# Mutating a nanobody against an HPt domain-containing protein

The target was an HPt domain-containing protein from a Rhodospirillaceae bacterium.

Target sequence: MAEKGQENGAYQLITPPNLLKAKVGKGGMGRIDPDLIKHAETVVDSLGNEFAETVSREILHVMELAMDLETDPAKAADIMKNIRRVAHDLRGQGATYGYDLISDVAECLFQYTDRLSSAAELNPEVLRAHADAMRAIIKNDVKGDGGVVGIDLVASLDALVLRMTG

Starting nanobody, numbered sequentially along the chain: QVQLVESGGGLVQAGGSLRLSCTASGRTDSLYYMAWFRQAPGKEREFLATVRWKNGGAYYMDSVKGRFTISRDKGKNTVYLQMDSLKPEDTAVYYCTAILKDDPGKHYWGQGTQVTVSS

The two are predicted to dock like this:
Amino acid sequence: MAEKGQENGAYQLITPPNLLKAKVGKGGMGRIDPDLIKHAETVVDSLGNEFAETVSREILHVMELAMDLETDPAKAADIMKNIRRVAHDLRGQGATYGYDLISDVAECLFQYTDRLSSAAELNPEVLRAHADAMRAIIKNDVKGDGGVVGIDLVASLDALVLRMTG
Amino acid sequence: QVQLVESGGGLVQAGGSLRLSCTASGRTDSLYYMAWFRQAPGKEREFLATVRWKNGGAYYMDSVKGRFTISRDKGKNTVYLQMDSLKPEDTAVYYCTAILKDDPGKHYWGQGTQVTVSS
Repeated sequence: MAEKGQENGAYQLITPPNLLKAKVGKGGMGRIDPDLIKHAETVVDSLGNEFAETVSREILHVMELAMDLETDPAKAADIMKNIRRVAHDLRGQGATYGYDLISDVAECLFQYTDRLSSAAELNPEVLRAHADAMRAIIKNDVKGDGGVVGIDLVASLDALVLRMTG
Repeated sequence: QVQLVESGGGLVQAGGSLRLSCTASGRTDSLYYMAWFRQAPGKEREFLATVRWKNGGAYYMDSVKGRFTISRDKGKNTVYLQMDSLKPEDTAVYYCTAILKDDPGKHYWGQGTQVTVSS
């Protein structure tokens, strides 16, 4: 359980120490307050977990928007605006938190909305495909480029978008 | 803003191989993906394969998977389509296309190159 990038830990390593590690409790050198150490470890995990939690909430949001689109197609323009905002935000955040694949999926989704001739062409199955890809990345804690499987996952989304807009 | 030129087409017998190339010029620093389509006489244009420029990830339609291989050379701004085990049904004009990441909504197309597979 020690911090420090265990090889089989969540992100295993790649996160630099949080500035909160520079704080020590009241003790200085000798014994550090155990609650402070636990809090510092929780803060490091929570930065990674906060992004995963954010992506999980946006996945649910995209799924809800897909359902709303099926229920009321007249909302397509508003739904497209929300999808673009979600994609824009996740694209930037994914790179910041070491989830390059999340940023790639978000970019693919953003490009999809830009390539449509009108909001009426927005397809809920395309939205769900992107949400499912993000869920798979987060559930498996796939950081970086995700290896061959992750790269091929994103390429399959590119192909889907190309077919649906090309 | 980007120009695409295909080459490598020609006449080949069934079972043979060809390698198509498509070279991009202009704003190639923004390439997002490149892809191959084909259009046979009297048919709709058909998507075949795509490669993401950043990392080389590739996807293939079932009709060509296992026979065709897409790849790219970033240094030459070129995408390739290696076509093996060619069939008469592969006869078509082959087109390359590209998307730039900072010019969304615009697909760039090459002029096409003819591939004819004889029995």

All structures were computed rather than measured, so every effect on binding described here is a prediction.

1. The first round changed arginine 52 to tyrosine in the nanobody's CDR2, where the arginine formed salt bridges with target Asp104 and Asp158. The variant ranked worse than the starting design, which remained the running best. It could not be placed reliably on the target, probably because a neutral aromatic side chain cannot supply the positive charge that suits these aspartates.

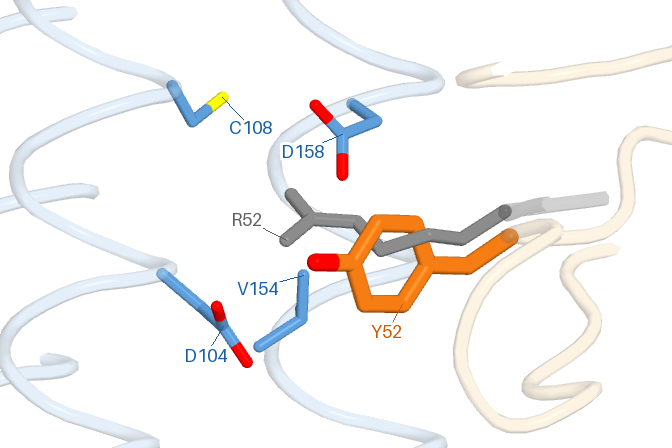
Arginine 52 to tyrosine near target Asp104 and Asp158, with the old side chain in gray, the new one in orange and target residues in blue. In every panel, a dashed line is a polar contact in that particular model; the description keeps to bonds found in a majority of the models.

2. This round combined asparagine 55 to glutamine in CDR2 with glycine 105 to isoleucine in CDR3. Asn55 lay against target Ile151, while Gly105 only grazed target Asp114 and Arg115. The pair was predicted to be damaging and was dropped. No dependable binding arrangement emerged, and although both mutations added bulk, their effects could not be separated.

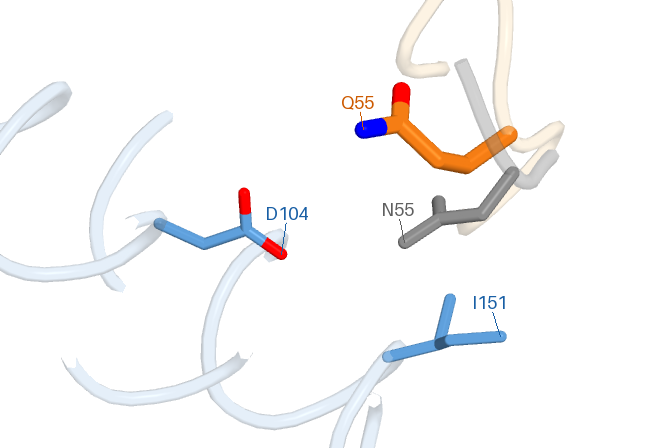
Asparagine 55 to glutamine, with target Asp104 and Ile151.

3. Aspartate 29 to phenylalanine in CDR1 was tried together with proline 104 to aspartate in CDR3. Asp29 had no persistent contact with the target, and Pro104 rested on target Asp114. The design ranked better and became the running best, carrying both mutations forward. Phe29 likewise made no lasting contact, and the nanobody's new Asp104 sat near the like charge of target Asp114, normally an unfavorable pairing. The contacts did not explain the gain, and neither mutation could be credited alone.

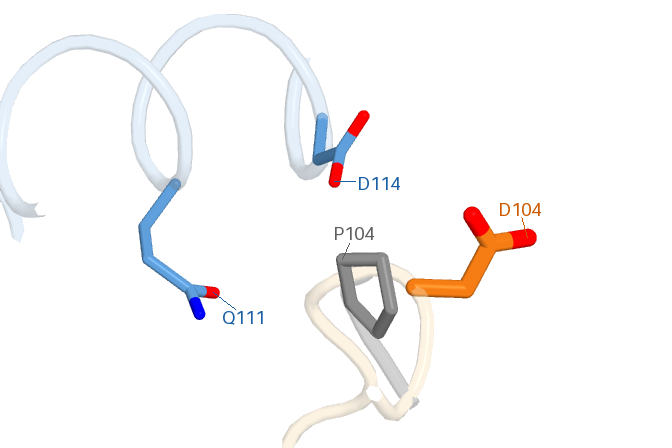
Proline 104 to aspartate, with target Gln111 and Asp114.

4. The next mutation was histidine 107 to glutamine in CDR3, replacing a residue that only brushed target Arg115, Leu162 and Gly166. It was predicted to be strongly advantageous and joined the running best. Gln107 packed against target Arg115 and hydrogen-bonded to it. Elsewhere, Tyr32 lost its hydrogen bond to target Asp158, and framework Phe37 lost contact with target Leu162. Glutamine's flexible side chain ends in an amide that can accept a hydrogen bond from arginine, and this better match plausibly outweighed the losses.

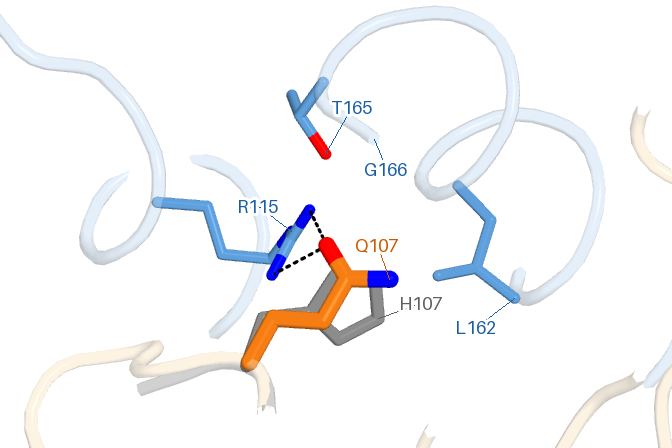
Histidine 107 to glutamine, with target Arg115, Leu162, Thr165 and Gly166.

5. In the running best, CDR3 residue Gly105 made a backbone hydrogen bond to target Arg115. Changing glycine 105 to serine gave a design that ranked worse and was set aside. Ser105 preserved that bond, packed against Arg115 and added a hydrogen bond to target Gln111, so the contacts did not account for the decline. The loop may have needed a backbone shape that glycine adopts more easily than other residues.

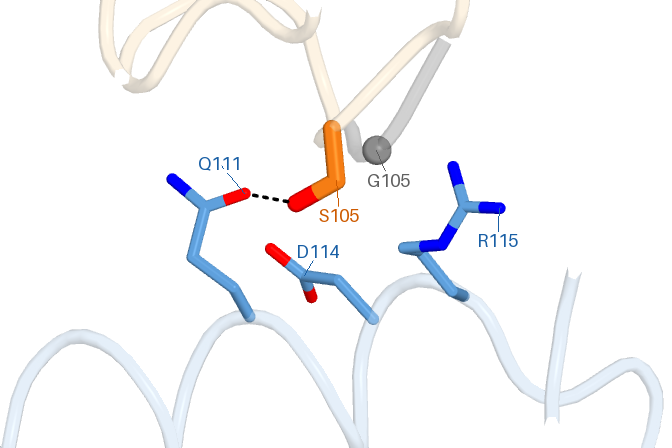
Glycine 105 to serine near target Gln111, Asp114 and Arg115, with the old binder superimposed on the new pose.

6. Glycine 105 to threonine altered the same CDR3 residue, whose backbone bonded to target Arg115. This mutation was predicted to be severely damaging, and glycine stayed. Thr105 lay against target Asp114 without the backbone bond, while the nanobody's Tyr33 gained a hydrogen bond to target Arg115. Threonine branches close to the backbone and may have constrained the loop more than serine did. The result with the similarly branched isoleucine in round 2 was consistent with this, though complicated by its partner mutation.

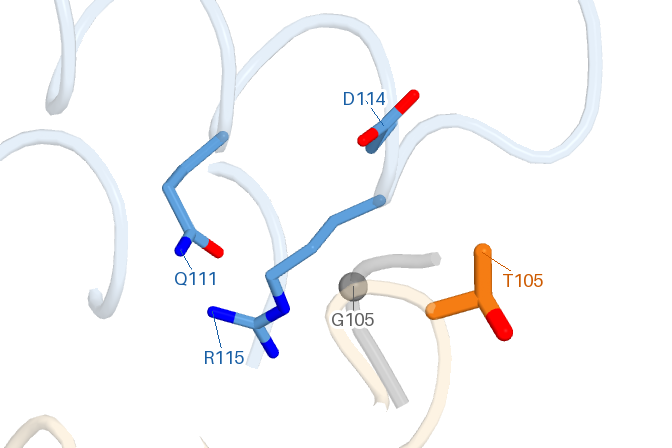
Glycine 105 to threonine, with target Gln111, Asp114 and Arg115.

7. Tyr59 in CDR2 covered target Ala155, Ser156 and Ala159, a helical patch of small side chains. Tyrosine 59 to histidine was predicted to be tolerated, with no clear gain, so the running best was unchanged. His59 packed on the same residues, suggesting that a smaller ring could cover this surface and that the tyrosine hydroxyl was dispensable.

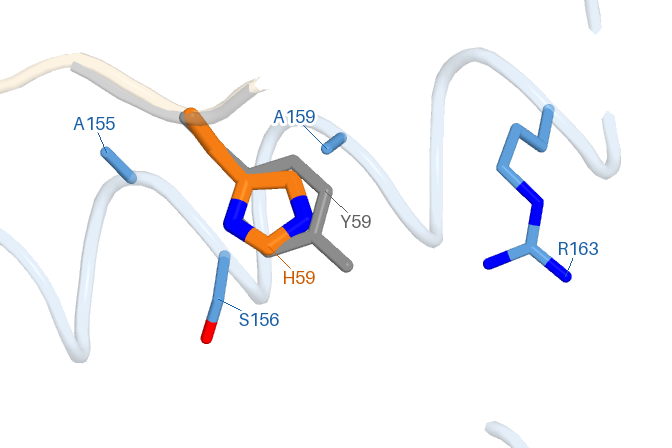
Tyrosine 59 to histidine, with target Ala155, Ser156, Ala159 and Arg163.

8. The nanobody's aspartate 104 was changed to alanine, removing a negative charge in CDR3 that lay close to target Asp114. The variant ranked about level with the running best and was not adopted. Ala104 packed against target Gln111. Because relieving the like-charge pairing made little difference, the aspartate appeared to be neither a serious liability nor a necessary part of the gain in round 3.

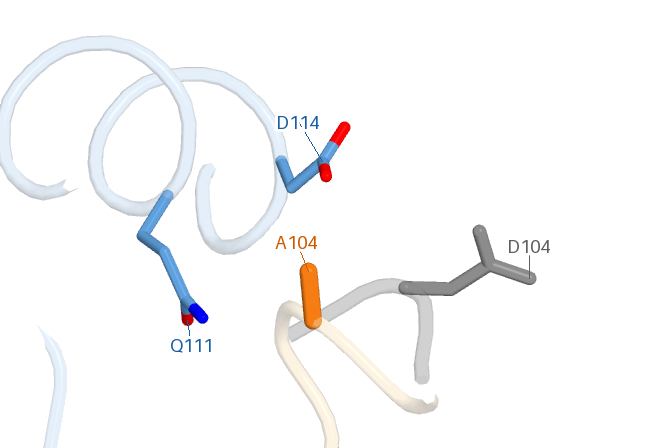
Aspartate 104 to alanine in the nanobody, with target Gln111 and Asp114.

9. Tyrosine 59 to tryptophan enlarged the CDR2 ring that rested on target Ala155, Ser156 and Ala159. This was predicted to be tolerated without improving the design, and tyrosine was retained. Trp59 packed on the same patch, which seemed open enough to accept rings of different sizes without rewarding the extra surface.

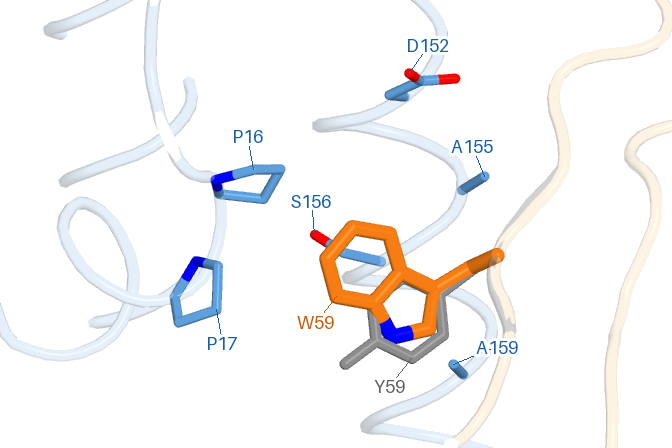
Tyrosine 59 to tryptophan near target Ala155, Ser156 and Ala159, with the old binder superimposed on the new pose.

10. Arginine 52 to alanine shortened the CDR2 side chain that formed salt bridges with target Asp104 and Asp158 and also lay against target Val154. The design ranked far worse and was discarded. Its position on the target was uncertain. As alanine adds no bulk, the result pointed to the loss of arginine's charge and reach, rather than crowding, as the likely cause.

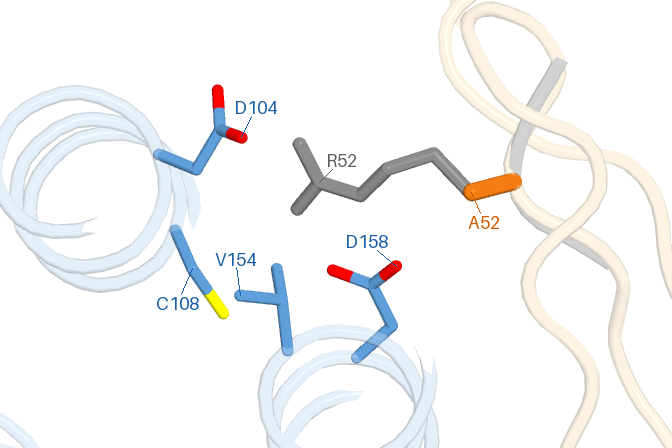
Arginine 52 to alanine near target Asp104, Val154 and Asp158, with the variant superimposed on the earlier design's pose.

11. This round paired tyrosine 59 to arginine in CDR2 with aspartate 104 to phenylalanine in CDR3. The tyrosine covered target Ala155, Ser156 and Ala159, and the aspartate lay near target Asp114. Together the mutations were predicted to be highly damaging, and neither was kept. Modeling yielded no trustworthy complex. A charge over the small-residue patch or a bulky ring beside target Asp114 could have been responsible, but neither was tested alone.

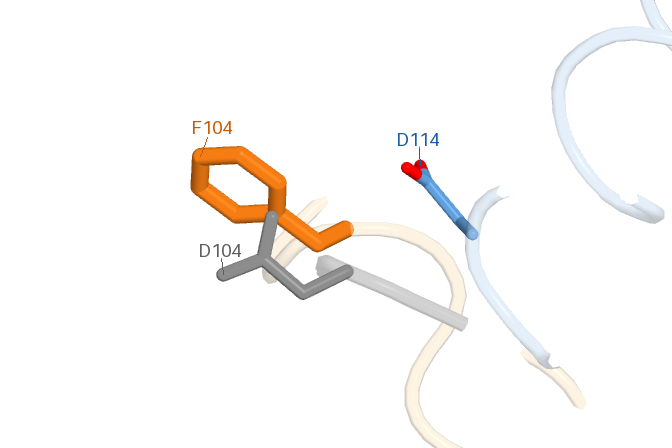
Aspartate 104 to phenylalanine in the nanobody near target Asp114, with the variant superimposed on the earlier design's pose.

12. Arginine 52 to glutamate reversed the charge of the CDR2 residue that bridged target Asp104 and Asp158 and touched target Val154. The variant ranked much worse, leaving the running best in place. Again no reliable pose was found. Glutamate would be expected to repel the aspartates, and the results with tyrosine, alanine and glutamate all supported a need for positive charge here.

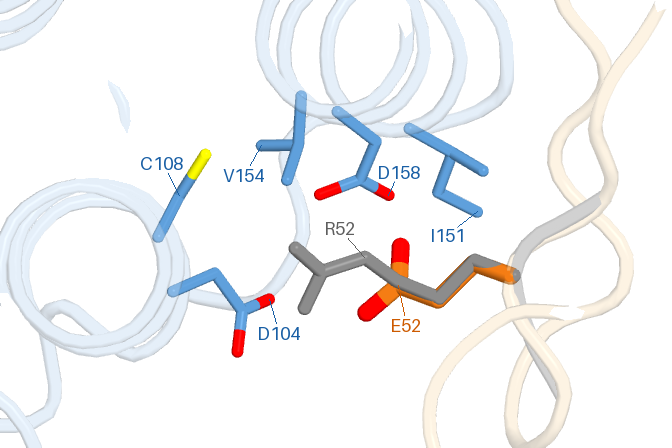
Arginine 52 to glutamate near target Asp104, Val154 and Asp158, with the variant superimposed on the earlier design's pose.

13. Tyrosine 32 to asparagine in CDR1 was combined with tyrosine 59 to valine in CDR2. Tyr32 packed against target Glu107 and Gln111 and hydrogen-bonded to the backbone of target Cys108, while Tyr59 covered target Ala155, Ser156 and Ala159. The combination was predicted to be damaging and was not carried forward. Asn32 hydrogen-bonded to target Gln111 but lacked the tyrosine's other contacts, whereas Val59 still packed on the same patch. Elsewhere, Phe37 regained target Leu162, Leu100 made a backbone hydrogen bond to target Gln111, and Ile99 stopped packing on target Arg115. Losing the ring at position 32 was a plausible cause, although the valine could not be excluded.

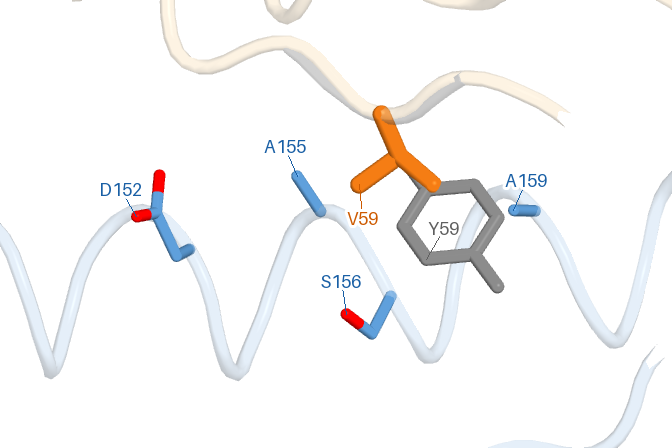
Tyrosine 59 to valine near target Ala155, Ser156 and Ala159, with the old binder superimposed on the new pose.

14. The mutation tyrosine 33 to proline replaced a CDR1 side chain that lay against target Asp158 and Leu162. The design ranked better and became the running best. Pro33 kept only the Asp158 contact, but Phe37 now packed on target Leu162, Arg52 on target Asp104, and Ile99 on target Gln111 instead of Arg115. Tyr32 lost its hydrogen bond to the backbone of target Cys108, and the nanobody's Asp104 was no longer close to target Asp114. The compact, rigid proline may have let neighboring residues settle more closely against the target's helices.

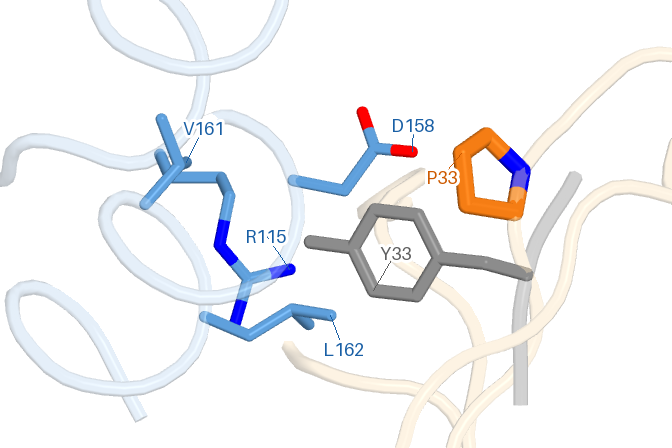
Tyrosine 33 to proline, with target Arg115, Asp158, Val161 and Leu162.

15. Ala98 in CDR3 made a backbone hydrogen bond to target Arg115. Alanine 98 to lysine was predicted to be very damaging, so the running best stood. Lys98 made only marginal contact with that arginine, and Arg52 lost its packing against target Asp104. A long, positively charged side chain may have disturbed the base of the loop or been repelled by target Arg115.

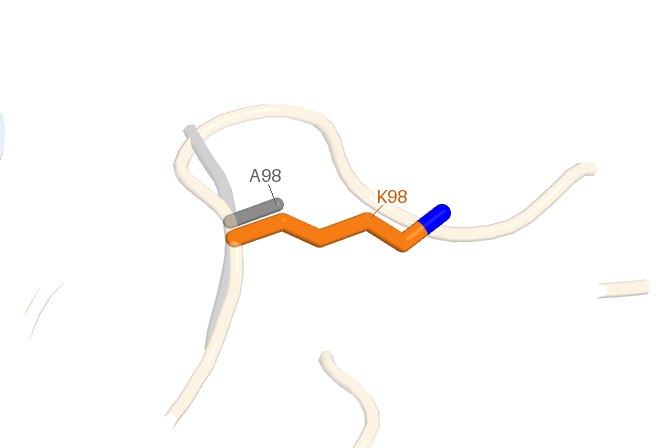
Alanine 98 to lysine, with no target residue near enough to be drawn.

The best design overall came from round 14. It carried aspartate 29 to phenylalanine, tyrosine 33 to proline, proline 104 to aspartate and histidine 107 to glutamine. It ranked far better than the starting nanobody, and its interface was predicted with confidence.

Final sequence: QVQLVESGGGLVQAGGSLRLSCTASGRTFSLYPMAWFRQAPGKEREFLATVRWKNGGAYYMDSVKGRFTISRDKGKNTVYLQMDSLKPEDTAVYYCTAILKDDDGKQYWGQGTQVTVSS

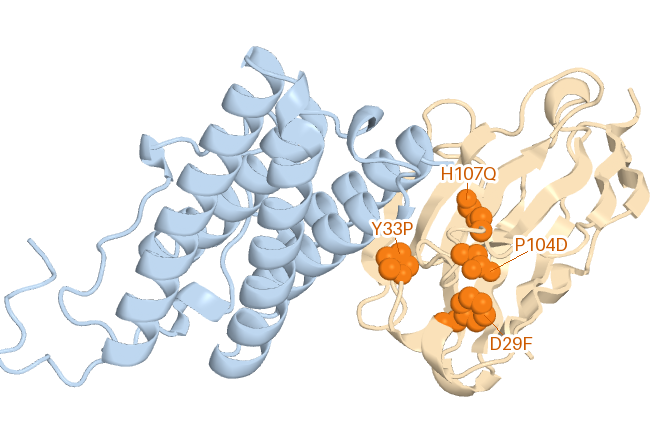
The whole final complex, with the target in pale blue, the nanobody in pale orange and side chains that differ from the start as orange spheres.

The predictions favored a binder that met the target's charged residues with complementary groups. Arginine at nanobody position 52 paired with target Asp104 and Asp158, and every replacement ranked worse. Target Arg115 was best served by glutamine at position 107, together with backbone hydrogen bonds involving Ala98 and Ile99.

The modeled interface also relied on nonpolar packing. Ala35, Phe37, Phe47 and Ile99 surrounded target Leu162, Phe47 and Met61 lay against target Arg163, and Tyr32 rested on target Gln111. Proline was preferred to tyrosine at position 33, beside target Asp158. Tyrosine, histidine and tryptophan served about equally at position 59, over target Ala155, Ser156 and Ala159, and nanobody position 104 accepted aspartate or alanine.

The predictions argued against removing the positive charge at position 52, replacing the glycine at 105, or putting lysine in place of the small alanine at 98. They also showed that an added hydrogen bond did not by itself make a design better.